Mutations in a minibinder designed against a Streptomyces NarL/FixJ family response regulator

The starting design was a 76-residue minibinder that laid its helix, an edge strand and two loop regions against the target, a DNA-binding response regulator. Binding was inferred throughout from computed structures, and nothing was measured.

Target sequence: MNQPTRTGADPRVRVLVADDEPFARFALRMLLEADPRICVVADASTGREAVQRTAEYHPDVVIMDLRMPEKDGGPIIDRAGITATKEIVRMRPQTRVLVHSSYDTDPLVAAAMRAGAAGYLRKADKREEQLAMLVLVVASGAAVFNWSNERMRHLFDTAYNAQRQSALPQLTPRERDVLNLAATAEEPSNRVIARKLGIGEGRVATYLSEAKVKLGAVDRKDLIAQARNAGLGIEL

Starting design: SMFEGINIKFVKNNKTYYLESERKDGKLYAVIKDKDGKKVHEEEIDLDEIDTDNPEELYTKFVERLFKVANKFRKQ

Predicted structure:
Amino acid sequence: MNQPTRTGADPRVRVLVADDEPFARFALRMLLEADPRICVVADASTGREAVQRTAEYHPDVVIMDLRMPEKDGGPIIDRAGITATKEIVRMRPQTRVLVHSSYDTDPLVAAAMRAGAAGYLRKADKREEQLAMLVLVVASGAAVFNWSNERMRHLFDTAYNAQRQSALPQLTPRERDVLNLAATAEEPSNRVIARKLGIGEGRVATYLSEAKVKLGAVDRKDLIAQARNAGLGIEL
Amino acid sequence: SMFEGINIKFVKNNKTYYLESERKDGKLYAVIKDKDGKKVHEEEIDLDEIDTDNPEELYTKFVERLFKVANKFRKQ
């Protein structure tokens, strides 16, 4: 269960603000609580305190600075927020962490991703004026990074295409595309495949016939079985 | 996180299966379930085995790992 079901009439998203600078915590509280759907239920000034108060207050979202002391009175640790994020994600998977950092270098964003952060927002980013909306998006289960939804789909499609391109290398890309769809659990008709690929039904039939010859398949059932054995027919 | 909740569907031996990405105790898993939701395979995906500082490459390679788990299971 990602978050306990709240009893009572308060549906607000509960936020913890972790930042060692008091003015930063105050500014974030003012910005967030301008939206009546959000309440800031706790704050923290160290990585350890962020973990402790997450366990105590059960926030839906933690806004996490990266550079903080690990404990009260200690030195500033550049990645204390990464460490705290890892622990929060481990102990309370229902709590989502939005990293809020002065820096967004590729290594820092990757480190936050590895730690299980739900998002990354650079301080002074123009989107910070919409921080309340970003918090609501994160609370709903969506990721918030420097990427658009279109870019995320493209990244996923890149992995999917790489898997497909390695299957049955004797086939042309078009033959693989057609056979991949034919090998899904639905085993769609040539008409359905044609519609999905934006090509003529006769061309679908030709690509399947060519694939059958190249693979030595005796019929369509055999062709599909060979395709599945090669890793085709995995659906999104 | 973006690594959780990915679901892919595939066929092995004329039976439908689902691979789902899940997190347990801070660790990521590729979990394969049959059509009735019964877990039939579980494999940890260790992001530290993906050697990159590029966030987009990290995500893409994680998804590739999920497909590799499905394909390996399908061939067994």

The binder's helix ran from target Ala110 and Met113 past Trp147, Leu155 and Phe156 to Arg228. Its first strand paired with the target backbone at Glu235, and the loop preceding the helix hydrogen-bonded to target Arg114. Below, residues numbered up to 76 are the binder's and all higher numbers are the target's. Each mutant was made from, and compared with, the best design so far, termed the incumbent.

Mutant 1 was Met2Phe + Pro55Ala + Tyr59Phe + Glu64Gln. Met2 and Pro55 both touched Met113 and Trp147, Tyr59 lay against Met152, Leu155 and Phe156, and Glu64 met Ala159. The modelled interaction got weaker. Phe2 added Ala143 and Asn54 gained a hydrogen bond to Asp106, but Ala55 lost Asp106 and Met113, and Phe59 traded Phe156 for Trp147. Reduced packing at position 55 may have contributed.

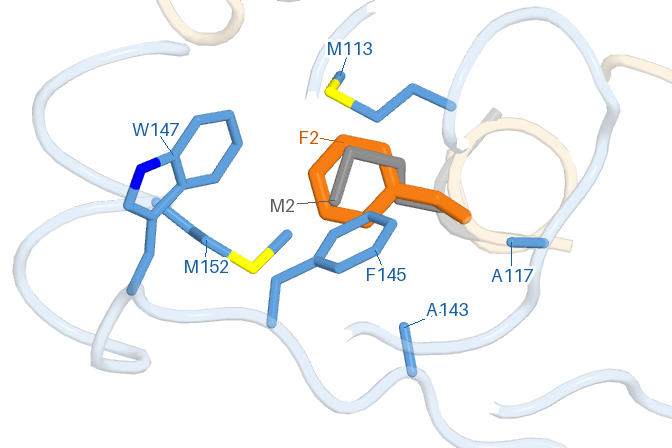
Met2Phe near target Met113, Phe145 and Trp147, with the old side chain gray, the new one orange and target residues blue. Only one of the repeated predictions is pictured each time, with dashes for its possible hydrogen bonds; only those that persist from model to model count as bonds in the text.

Mutant 2 carried Phe3Met + Asp53Thr + Arg74Lys. Phe3 rested on Met113 and Asp53 on Pro107, while Arg74 hydrogen-bonded to the backbone of Arg228 and Leu232. It was far inferior by the score, and no reliable binding mode emerged. Lysine may have been unable to bridge backbone carbonyls as arginine's broad guanidinium group can.

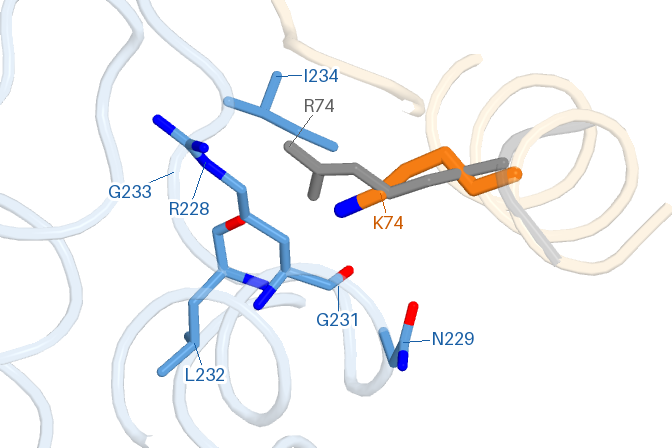
Arg74Lys overlaid on the incumbent's pose, near target Arg228 and Leu232.

In mutant 3, Val11Gly + Asp25Asn + Asp48Asn, the original valine contacted Ala185 and Arg228, Asp25 grazed Arg90, and Asp48 formed a salt bridge with Arg114. These mutations were predicted to destabilize the complex greatly, leaving its geometry uncertain. Glycine could have loosened the edge strand, and asparagine lacks the charge for the salt bridge.

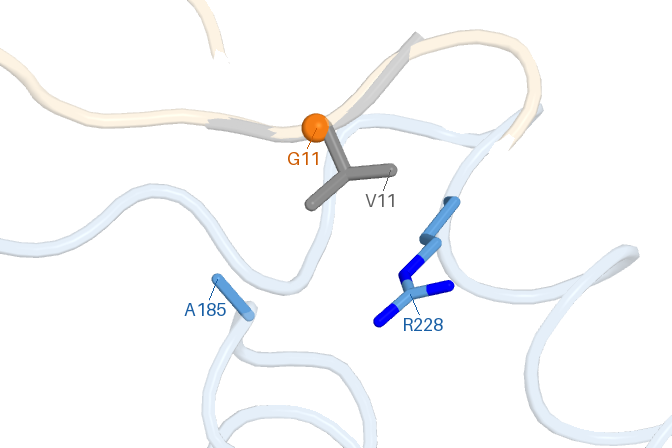
Val11Gly overlaid on the incumbent's pose, beside target Ala185 and Arg228.

Mutant 4 combined Gly26Ala + Glu56Val + Leu58Thr + Tyr59Phe. Gly26 skirted Arg90, Glu56 paired with Arg151, Leu58 nestled against Ala110, Met113 and Arg114, and Tyr59 covered Met152, Leu155 and Phe156. The modelled interaction became much weaker, with no dependable placement. Removing an ion pair and putting a small polar residue on a nonpolar patch were both plausible causes.

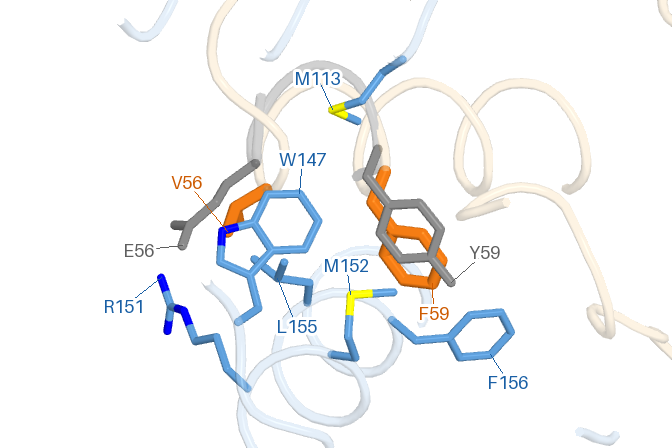
Tyr59Phe and Glu56Val overlaid on the incumbent's pose, with target Arg151, Met152 and Leu155.

Glu56Asp + Thr60Val + Val63Met made up mutant 5. Besides pairing with Arg151, Glu56 touched Trp147 and Leu155; Thr60 and Val63 met Ala159, the latter also Phe156. By the score this mutant fell far below the incumbent, and it could not be placed with confidence. Aspartate kept the charge but perhaps lacked the reach.

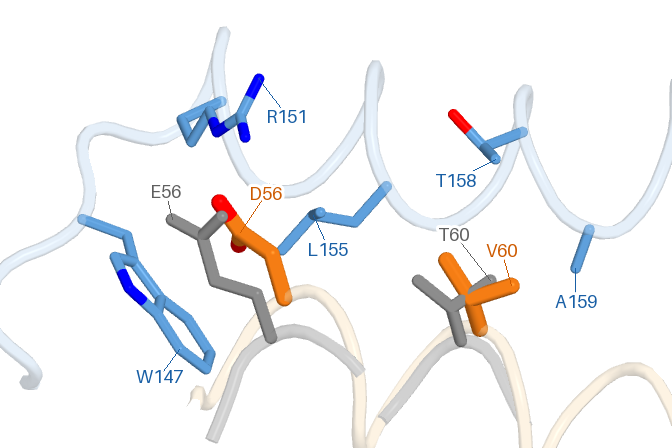
Glu56Asp and Thr60Val overlaid on the incumbent's pose, near target Arg151, Leu155 and Ala159.

Mutant 6 was Met2Phe alone, at a residue lying among Met113, Phe145, Trp147 and Met152. Strong destabilization was predicted, and the binder's position was unresolved. Because mutant 1 had retained a pose with the same phenylalanine, the ring's effect appeared to depend on the rest of the binder.

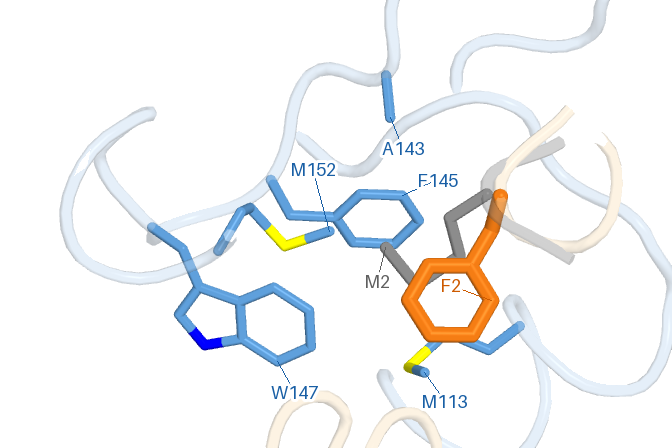
Met2Phe overlaid on the incumbent's pose, among target Met113, Phe145, Trp147 and Met152.

Mutant 7, Pro55Asp, replaced the proline that opened the helix and contacted Asp106, Val109, Ala110, Met113 and Trp147. The modelled interaction weakened sharply, and no trustworthy complex was obtained. A carboxylate here would probably have been buried against nonpolar groups and repelled by Asp106.

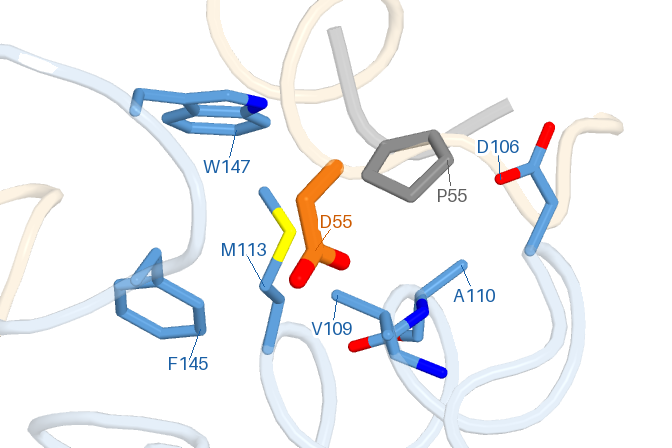
Pro55Asp overlaid on the incumbent's pose, near target Asp106, Val109 and Trp147.

Mutant 8 introduced Leu47Asp + Val63Tyr + Arg74Asn. Leu47 held Arg114 through packing and a backbone hydrogen bond, Val63 faced Phe156 and Ala159, and Arg74 bonded to the target backbone. It proved far inferior by the score, lacking a credible pose. Asparagine was probably too short to replace arginine, and the other mutations brought polar groups to formerly nonpolar positions.

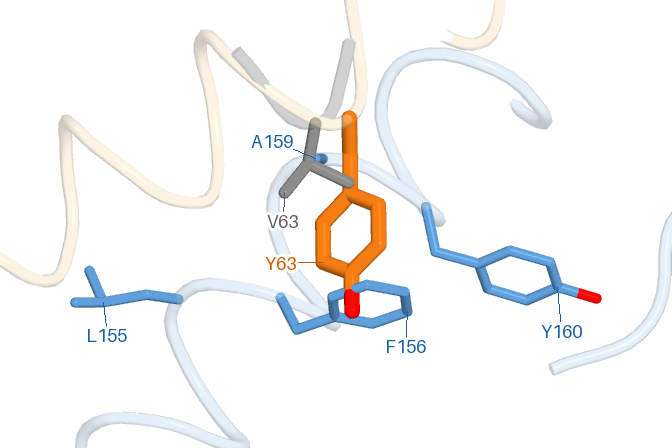
Val63Tyr overlaid on the incumbent's pose, facing target Leu155, Phe156 and Ala159.

Mutant 9 was Ile50Thr + Pro55Met + Leu58Ala + Glu64Gly. The Ile50 backbone bonded to Arg114, Pro55 and Leu58 shared Ala110 and Met113, and Glu64 touched Ala159. The set was predicted to destabilize the complex severely, and no clear arrangement was found. Alanine may have left a cavity, while glycine tends to loosen a helix.

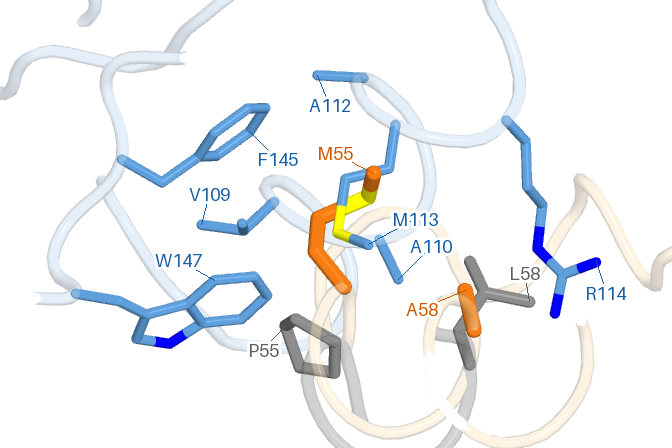
Pro55Met and Leu58Ala overlaid on the incumbent's pose, around target Ala110, Met113 and Arg114.

Mutant 10 comprised Met2Phe + Ile8Leu + Phe10Ile + Val63Phe. Met2 sat by Met113, Phe145, Trp147 and Met152, both strand residues touched Ile234, and Val63 contacted Phe156 and Ala159. The modelled interaction got stronger, and this became the incumbent. Phe2 shifted toward Ala118 and Gly119, Leu8 reached Phe156 and Leu236, Ile10 kept Ile234, and Phe63 lay on Leu155 and Phe156. Tyr59 moved from Phe156 to Trp147, and Thr60 from Ala159 to Leu155. Joint repacking of the hydrophobic face seemed the likely benefit, especially as Met2Phe alone had scored poorly.

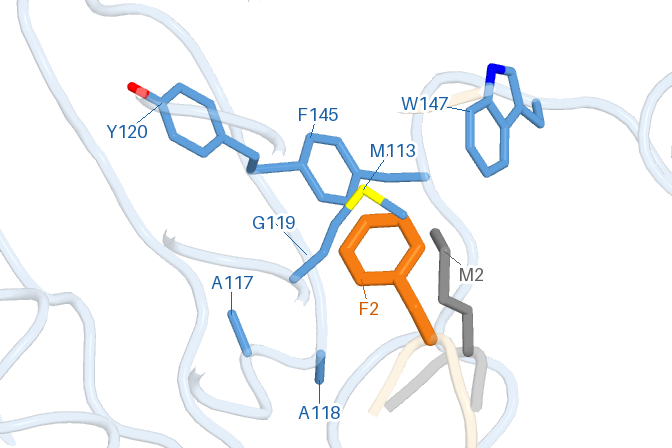
Met2Phe beside target Met113, Ala118, Gly119 and Phe145.

Mutant 11 added Leu47Phe + Glu56Gln + Glu64Gln + Arg74Lys. Leu47 adjoined Arg114, Glu56 bonded to Trp147 and Arg151, Glu64 brushed Ala159, and Arg74 hydrogen-bonded to the backbone of Arg228, Gly231 and Leu232. The score was far inferior, and the binding mode was indeterminate. Disrupting the polar anchors at both ends of the helix offered one explanation.

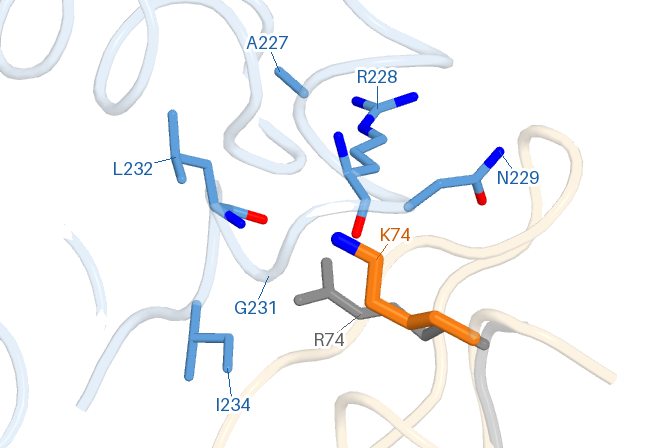
Arg74Lys overlaid on the incumbent's pose, near target Arg228, Gly231 and Leu232.

In mutant 12, Ser1Val + Phe2Lys + Leu8Ser + Arg23Asn, the serine had touched Gly116, Phe2 had covered Met113 and Phe145, and Leu8 had met Phe156, Ile234 and Leu236. Arg23 lay loosely by Val89, Arg114 and Gly116. A much weaker interaction was modelled, without a reliable pose. Lysine and serine presumably suited the two hydrophobic patches poorly.

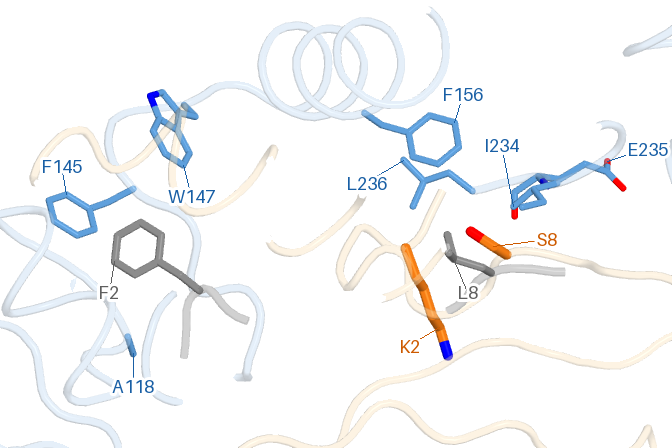
Phe2Lys and Leu8Ser overlaid on the incumbent's pose, with target Phe145, Phe156 and Ile234.

Mutant 13 was Asn54Asp + Thr60Ile + Glu64Gln. Asn54 and Glu64 only skimmed Asp106 and Ala159, respectively, and Thr60 touched Leu155 and Thr158. The combination was predicted to stabilize the complex and was carried forward. Ile60 and Phe63 extended to Ala159, and Gln64 hydrogen-bonded to its backbone, which an amide can do by donating a hydrogen. These gains apparently outweighed placing Asp54 near the like charge of Asp106 and losing Leu47's packing on Arg114. Glu64Gln had also appeared in two inferior mutants, so its own contribution remained uncertain.

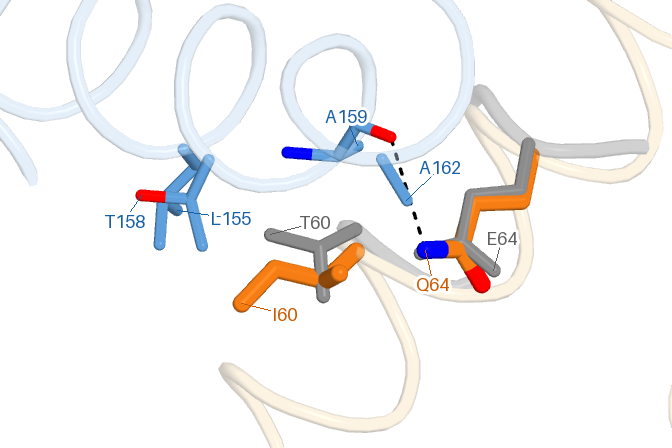
Thr60Ile and Glu64Gln along target Leu155, Thr158 and Ala159.

Mutant 14, Phe67Tyr, added a hydroxyl to a ring surrounded by Phe156, Ala159, Tyr160 and Ile234. It was inferior by the score. Tyr67 kept those neighbors, but Phe63 lost Leu155 and Ala159, and Phe2 lost a backbone hydrogen bond with Ala117. Accommodating the hydroxyl may have displaced the binder.

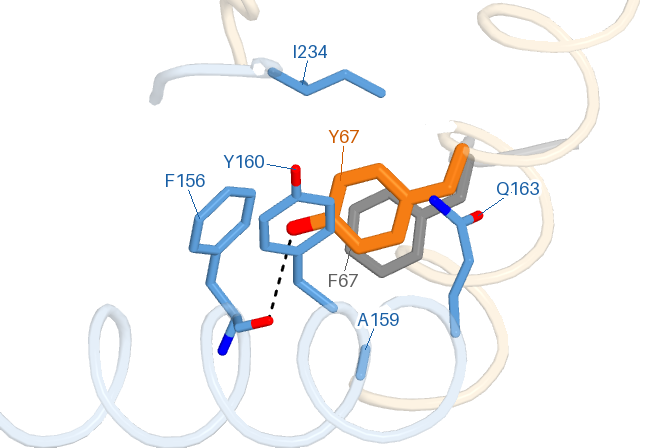
Phe67Tyr among target Phe156, Ala159, Tyr160 and Ile234.

Mutant 15, Tyr59Leu, changed a residue that contacted Met113, Trp147, Met152 and Leu155. The modelled interaction strengthened, making this the new incumbent. Leu59 retained Trp147, Met152 and Leu155, while both it and Pro55 lost contact with Met113. The contacts did not explain the gain, although a compact aliphatic side chain may have fitted more easily.

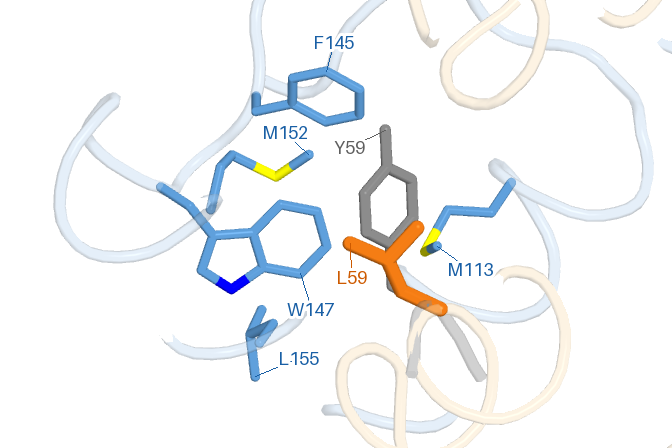
Tyr59Leu near target Trp147, Met152 and Leu155.

Mutant 16 carried Asn14Glu + Thr16Leu + Asp25Glu + Glu56Gln. The first three sites were peripheral, near Lys221, Ala185 and Arg90, respectively, whereas Glu56 bonded to Trp147 and Arg151. The prediction was a less stable complex. Glu14 gained a salt bridge with Lys221, but Gln56 lost both polar interactions and Phe63 lost Leu236. The new ion pair at the rim probably could not compensate.

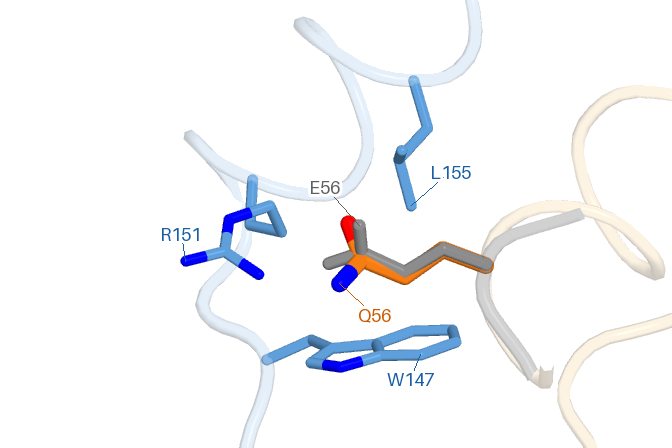
Glu56Gln beside target Trp147, Arg151 and Leu155.

Mutant 17 was Asp25Glu + Gly26Ala + Ile60Arg + Phe67Tyr. Asp25 and Gly26 grazed Arg90, Ile60 lay along Leu155, Thr158 and Ala159, and Phe67 sat by Phe156, Ala159, Tyr160 and Ile234. The modelled interaction was far weaker. Ala26 reached Arg90 and Lys9 paired with Glu186, but Arg60 lost Leu155, Tyr67 traded Ala159 for Gln163, and Phe63 lost Leu236. Asn71's hydrogen bond to Gln163 also disappeared. Poorer helix packing was the likely cause.

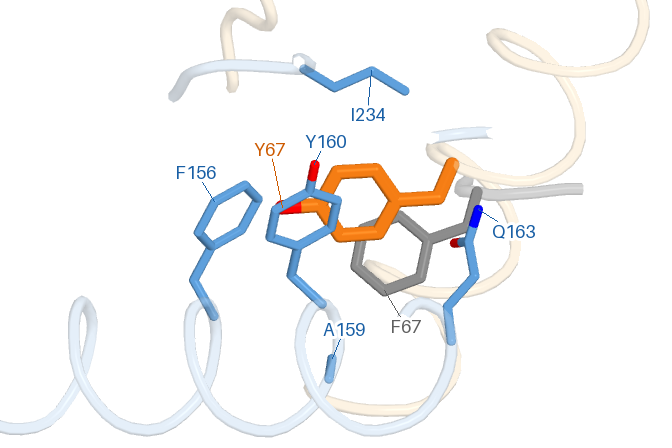
Phe67Tyr near target Phe156, Tyr160, Gln163 and Ile234.

The best design overall was mutant 15, which carried Met2Phe + Ile8Leu + Phe10Ile + Asn54Asp + Tyr59Leu + Thr60Ile + Val63Phe + Glu64Gln. It was far superior to the start by the score, and its interface was predicted with confidence.

Final design: SFFEGINLKIVKNNKTYYLESERKDGKLYAVIKDKDGKKVHEEEIDLDEIDTDDPEELLIKFFQRLFKVANKFRKQ

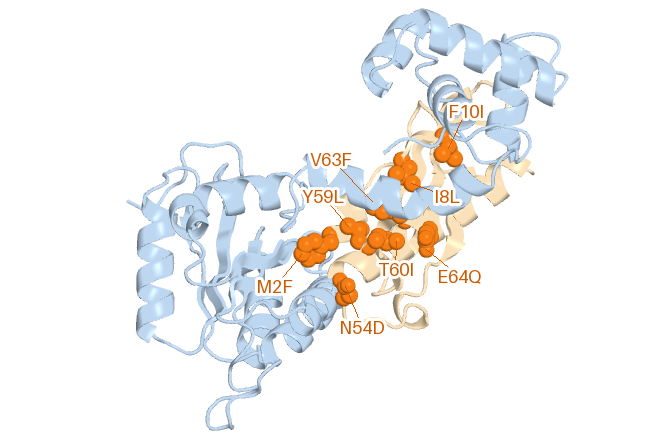
The final complex, with the target pale blue, the binder pale orange and side chains differing from the start as orange spheres.

The predictions favored a nonpolar binder face spanning target Met113, Trp147, Leu155, Phe156 and Ile234. On the helix this meant Pro55, Leu58, Leu59, Ile60, Phe63 and Phe67, supported by Leu8 and Ile10 on the strand and by Phe2, which suited only some backgrounds. Polar anchors framed this face: Glu56 for target Arg151 and Trp147, Gln64 and Arg74 for the target backbone, strand pairing between Lys9 and target Glu235, and the backbone of residues 47, 50 and 52 for target Arg114.

Single mutations supported leucine over tyrosine at 59 and argued against aspartate at 55 and tyrosine at 67. The other preferences rested on combined mutations and were less certain. Within that limit, the predictions favored keeping Glu56 and Arg74 even over their closest chemical relatives, not shrinking Pro55 or Leu58, and avoiding charged or small polar side chains at positions 2, 8 and 60.